The starting design is a 64-residue minibinder that lays two helices against a bacterial response regulator. All structures and binding effects here come from computation, not experiment.

Target sequence: MTAPTILIIDDDPDFVEVTKVILETKQYNVKAAYNPKEGFASLEEETPDALILDVMMGKGADGFIFAREIRKDPRFEKMPILMLTSMREQTGFDFPGERIHSKFLPVDDYLEKGADPQVLLDKIENMI

Starting binder: SNISGNAALIMWLTRLLVEKMRREGKSKEEIREMLREFEEEVREDPGMPPRDKEVVLRFMKELQ

In silico complex, binder last:
């Protein structure tokens, strides 16, 4: 059995590096993509055990669009997705505490960027 | 009462997308078509409280 593979899609290379180090403390194999095009290419090569997806790529909604697009593909219908958000920073509203299961935002869980690394690890462990 | 964090998240993402579409020069009808799709998805969401649905749907109408 190989270690679980986590794909990170985020256009911030410093965040990707920090997050990779955190995940590697649990012996995960970590792949990185820095934009949606690279993200799609990585998914075509291999379905990861979980995807960490930044909503704000390109200073817009590229991560939100990406999640909706990949869920149309049967290969990725059940792939765990953790969406990273800057919602509290941008809006002042706290991130929701409950899981959203909707067609609108077809991801499994959410996390505000800057959260405690242990929260990230706990969420990944629970979804794989 | 306050809207839930989930409703706030939906409204935030919707505004981000509409702003992106406007910057890209999408027509008003293209934006309305996307928003009508979102409205239907919100209406069909079994996990969203009715008050939150009402607030979100009104927000989406105002963007059109």
């Amino acid at each position: 059995m190989t270690a679980p593979t986590i794909l990170i899609i985020d256009d911030d290379p410093d965040f990707v590096e920090v997050t990779k180090v955190i995940l590697e403390t649990k012996q995960y194999n970590v792949k990185a993509a820095y934009n949606p095009k690279e993200g799609f290419a990585s998914l075509e090569e291999e379905t990861p055990d979980a995807l960490i997806l930044d909503v704000m790529m390109g200073k817009g909604a590229d991560g939100f669009i990406f999640a909706r697009e990949i869920r149309k593909d049967p290969r990725f219908e059940k792939m765990p997705i953790l969406m990273l958000t800057s919602m509290r920073e941008q809006t002042g509203f706290d991130f929701p505490g409950e899981r959203i299961h909707s067609k609108f935002l077809p991801v499994d869980d959410y996390l505000e960027k800057g959260a405690d690394p242990q929260v990230l690890l706990d969420k990944i462990e629970n979804m794989i | 009462s306050n809207i839930s964090g989930n409703a706030a998240l939906i409204m935030w993402l919707t505004r981000l997308l509409v702003e992106k579409m406007r910057r890209e020069g999408k027509s008003k009808e293209e934006i309305r078509e996307m928003l009508r799709e979102f409205e239907e998805e919100v209406r069909e969401d079994p996990g969203m409280p009715p008050r939150d649905k009402e607030v979100v749907l009104r927000f989406m109408k105002e963007l059109q």

Helix 1 of the binder supplies most of the nonpolar contact. Its W12 sits among target residues V55, M56, S86, M87, Q90 and T91, with L9, I10, L13 and L17 covering the surface nearby. From helix 2, F38 packs on the target's F64, R68 and F104, while E37 and E41 form salt bridges with R68. Each design is compared with the baseline, the best so far, and every substitution is in the binder.

The first design, A8I, enlarges an alanine that rests on target F93. Predicted affinity is about the same. The isoleucine only grazes target M87, so its extra bulk seems to find little use.

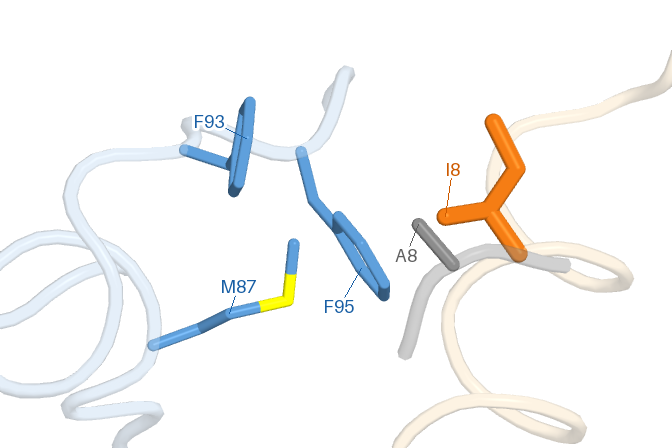
A8I near target M87, F93 and F95, with the old side chain gray, the new one orange and target residues blue. In every panel, a dashed line is a polar contact in that particular model; the text goes by what most predictions agree on, which may be fewer bonds.

In I10V/R23L/E41D, the isoleucine being replaced lies on target F104, the arginine brushes K59, and the glutamate contacts R68 and K103. The modelled interaction gets weaker. V10 still reaches target F104 and D41 keeps the salt bridge, but L23 has no stable partner and binder L13 loses F104. The shorter side chains may fit less snugly despite their similar chemistry.

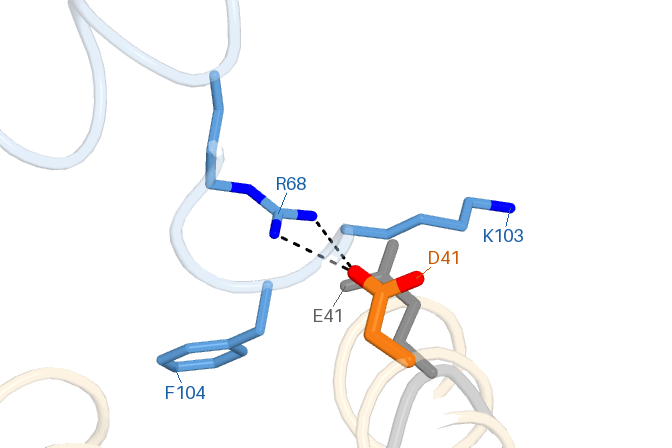
E41D with target R68, K103 and F104.

L17N/R23K/E41Q replaces the leucine covering target A61 and I65, and again changes the residues facing K59 and R68. This is expected to reduce affinity. N17 hardly meets its partners, Q41 offers target R68 only a neutral hydrogen bond, and binder E37 loses its salt bridge too. Poorer packing and lost charge pairing could both contribute.

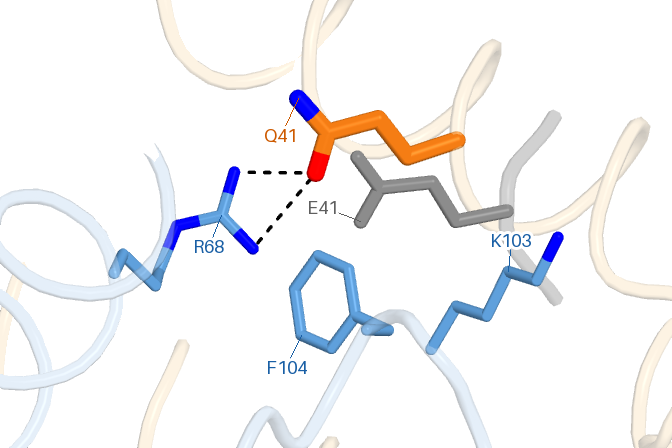
E41Q with target R68, K103 and F104.

Next comes L9Q/I10L/K20R. L9 packs against target M87, F95 and L105, I10 against F104, and K20 just reaches D62. Predicted affinity decreases sharply, and the binder cannot be placed reliably. A polar amide among nonpolar neighbours makes Q9 a plausible cause, though it is not tested alone.

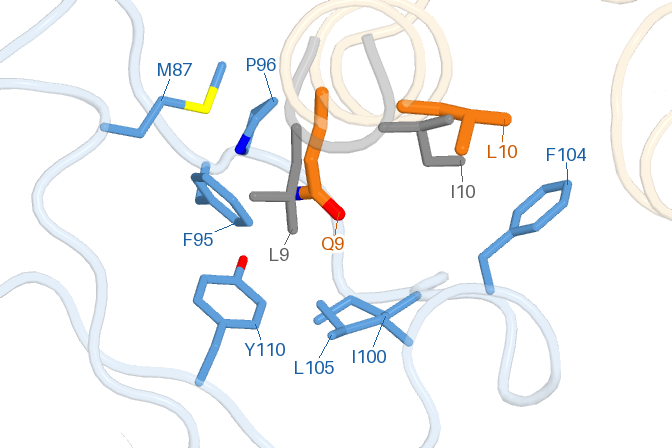
L9Q and I10L amid target M87, F95, F104 and L105.

N6L/F38Y/E41R alters the asparagine beside target E98 and I100, the ring on F64, R68 and F104, and the glutamate paired with R68. The modelled interaction becomes much weaker. L6 moves to target S102 and L105, and Y38 keeps the same partners, but R41 brings a positive charge close to R68. Repulsion is the likeliest explanation, perhaps compounded by binder L13 leaving target F104 and L105.

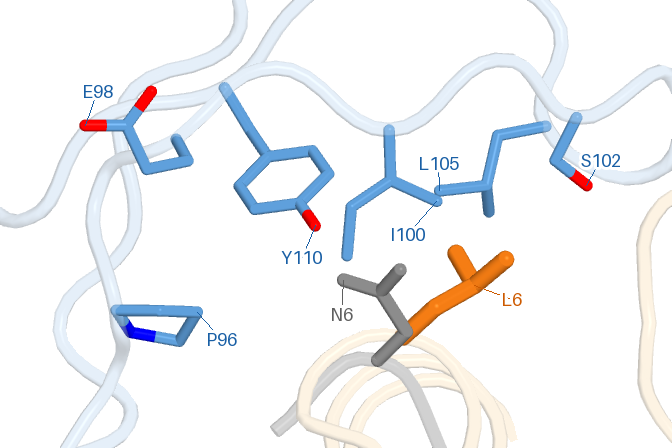
N6L with target E98, I100, S102 and L105.

With I10A/L13K/E41S, the contacts in play are I10 on target F104, L13 on F64, F104 and L105, and E41 on R68 and K103. The combination is expected to hurt badly, and no dependable binding mode emerges. Lysine would be costly to bury among those nonpolar residues, and serine cannot replace a salt bridge.

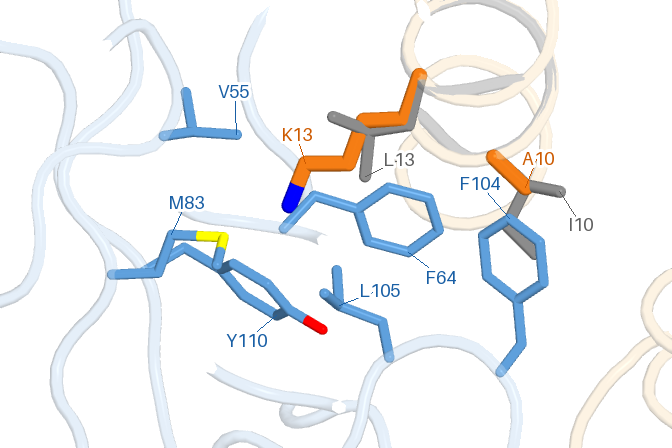
L13K and I10A laid onto the baseline pose, near target F64, F104 and L105.

A8L/L17I/F38G changes the alanine on target F93, the leucine on A61 and I65, and the phenylalanine on F64, R68 and F104. Predicted affinity falls steeply. L8 meets target M87 and I17 shifts to F64, while G38 scarcely reaches F104 and binder E37 loses R68. Removing the ring probably leaves a gap, and glycine may also loosen the helix.

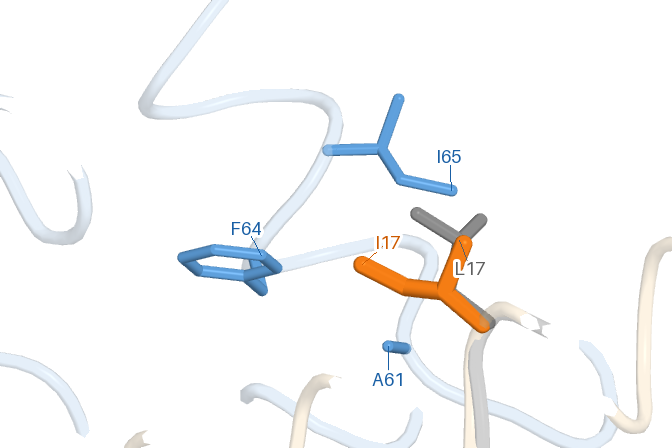
L17I with target A61, F64 and I65.

The single substitution G5L adds a side chain where glycine skims target M87, D94 and P96. It is expected to hurt. The leucine does pack on target F95 and Y110, so the contacts alone do not explain the loss. This spot may simply be cramped.

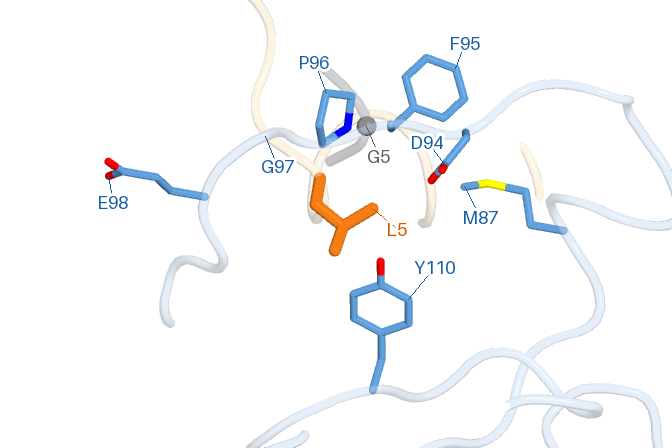
G5L among target M87, D94, F95, P96 and Y110.

K20Q replaces the lysine in glancing contact with target D62. Predicted affinity increases, and this design becomes the baseline. Q20 hydrogen-bonds to target D62 and the backbone of A61, and binder L17 now also packs on F64. The shorter amide seems to suit this site better than a flexible lysine, despite giving up a complementary charge.

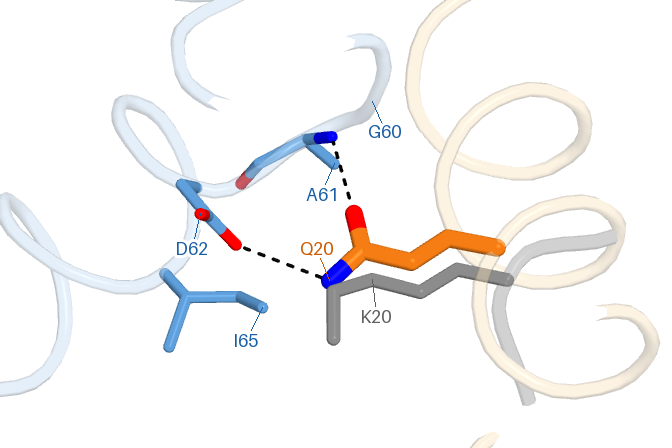
K20Q beside target G60, A61, D62 and I65.

N6A/L9M/I10T reworks the early turns of helix 1. In this baseline N6 hydrogen-bonds to the backbone of target R99 and touches I100, L9 lies on M87, F95 and L105, and I10 on F104. The modelled interaction gets stronger, and all three substitutions are carried forward. M9 packs on target T85, M87 and F95, T10 retains F104, and A6 lightly touches F95. Flexible methionine may fit this patch better, but the credit belongs to the set.

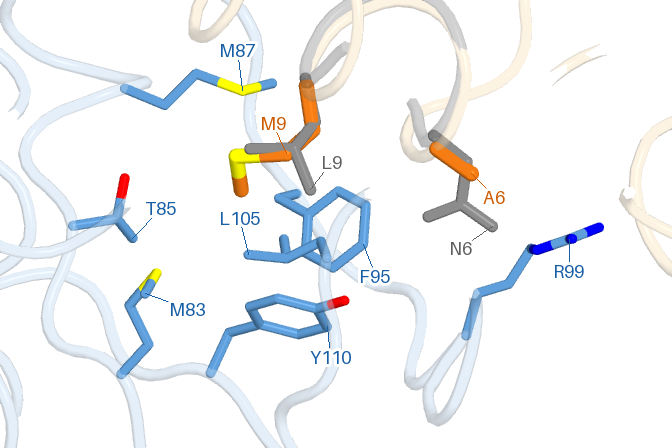
L9M and N6A near target T85, M87, F95 and R99.

L17I/E37R/E41A changes the leucine on target A61, F64 and I65, along with both glutamates paired with R68. This is expected to reduce affinity greatly, and the model finds no convincing placement. Target R68 would lose both acidic partners and face another arginine, which seems more serious than the altered branching at position 17.

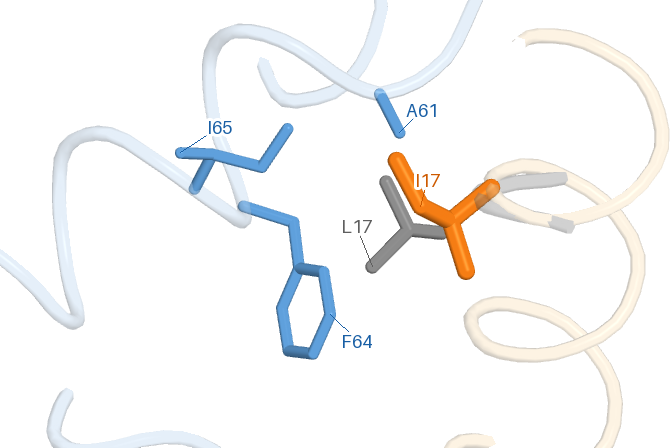
L17I with target A61, F64 and I65.

G47F puts a ring on a binder loop residue that has no lasting contact with the target. Predicted affinity hardly moves, so the baseline stands. F47 packs on target R99 and I100, but binder E24 now lies near the like-charged D62. The new packing may be too peripheral to matter, or may be offset.

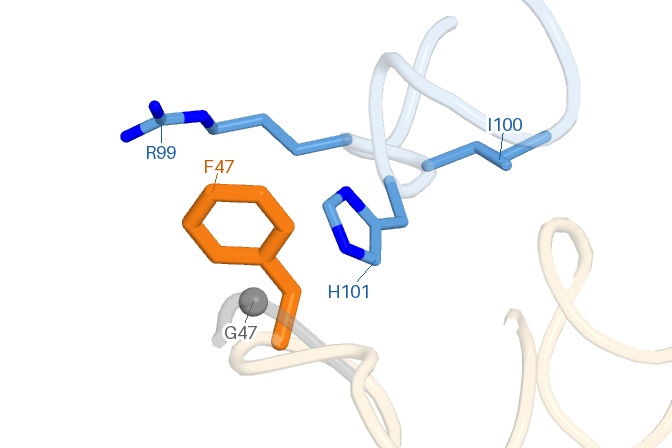
G47F with target R99, I100 and H101.

In L13Y/L17R/E41K, the two leucines being replaced share target F64, and the glutamate pairs with R68. The modelled interaction weakens drastically, leaving no trustworthy pose. Tyrosine may crowd the nonpolar patch, arginine puts a charge on it, and lysine would repel target R68.

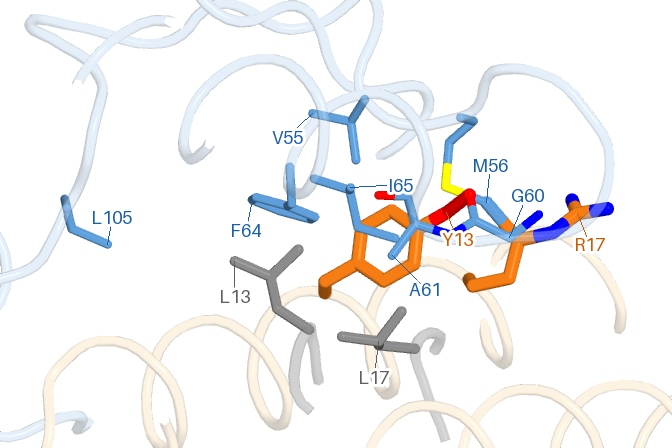
L13Y and L17R near target A61, F64, I65 and L105.

K28R/E29A/G47Y involves only residues without a steady hold on the target. It is expected to leave affinity about the same and is not kept. R28 and A29 remain uninvolved, while Y47 packs against and hydrogen-bonds to target R99. As with phenylalanine, contacts from this loop appear to add little.

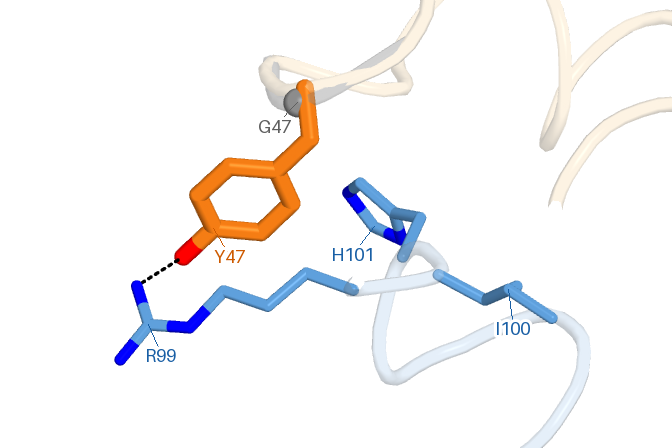
G47Y with target R99, I100 and H101.

M9L/T10I/Q20K restores three starting residues, replacing the methionine on target T85, M87 and F95, the threonine on F104, and the glutamine bonded to A61 and D62. A large decrease in affinity is predicted. L9 shifts toward target M83, L105 and Y110, I10 stays on F104, and binder L16 loses A61. K20 forms a salt bridge with target D62, but this apparently cannot make up for the lost hydrogen bonds and altered packing. Binder A6 is still present, so it seems insufficient by itself.

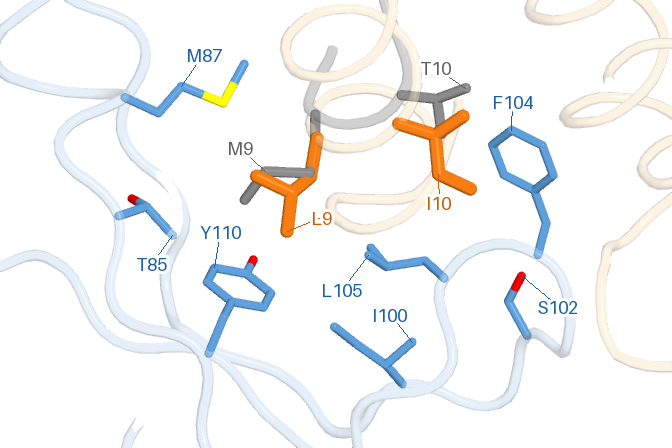
M9L and T10I near target T85, M87, F104, L105 and Y110.

A8I returns on the current baseline, where the alanine only skims target M87. Again the modelled interaction is essentially unchanged, and the alanine stays. I8 now packs on target M87 and F93, suggesting a position that tolerates bulk without rewarding it.

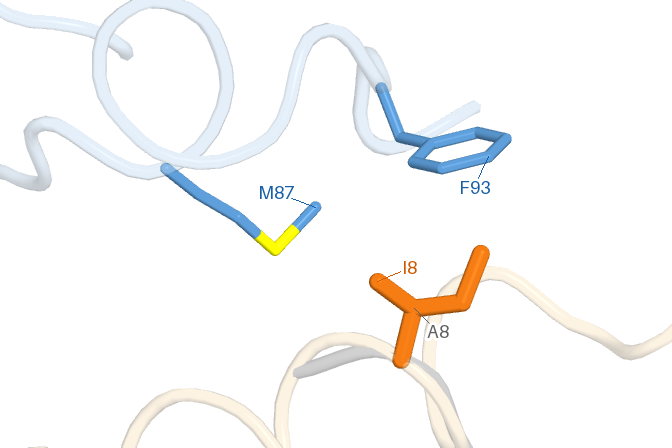
A8I with target M87 and F93.

The best design overall is N6A/L9M/I10T/K20Q. Its predicted affinity is far higher than that of the start, and its interface is modelled with confidence.

Final binder: SNISGAAAMTMWLTRLLVEQMRREGKSKEEIREMLREFEEEVREDPGMPPRDKEVVLRFMKELQ

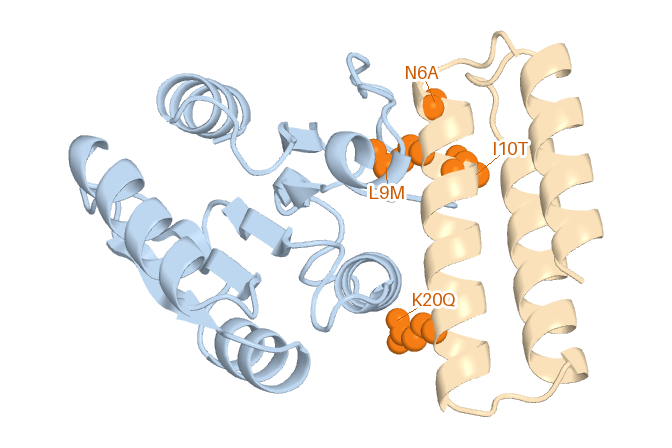
The whole final complex, with the target pale blue, the binder pale orange and side chains that differ from the start as orange spheres.

For this target, the predictions favor a nonpolar face on helix 1. Binder M9 sits on target T85, M87 and F95, alongside A6 and a threonine at position 10 against F104. W12, never varied, fills the site around target V55, M56 and M87. Leucines at 13, 16 and 17 cover the surface from target F104 and L105 across F64 to A61, and the ring of binder F38 adds to it from helix 2. At the margins, the predictions favor glutamine at 20 for target A61 and D62, and glutamates at 37 and 41 for R68, with binder E44 pairing with target K103.

They argue against positive charge facing target R68, polar or charged residues at binder positions 9, 13 and 17, and removal of the ring at 38, although these lessons all come from combined substitutions. Leucine at position 5 is expected to hurt on its own, and larger side chains at 8 or 47 add contacts without a predicted gain in affinity.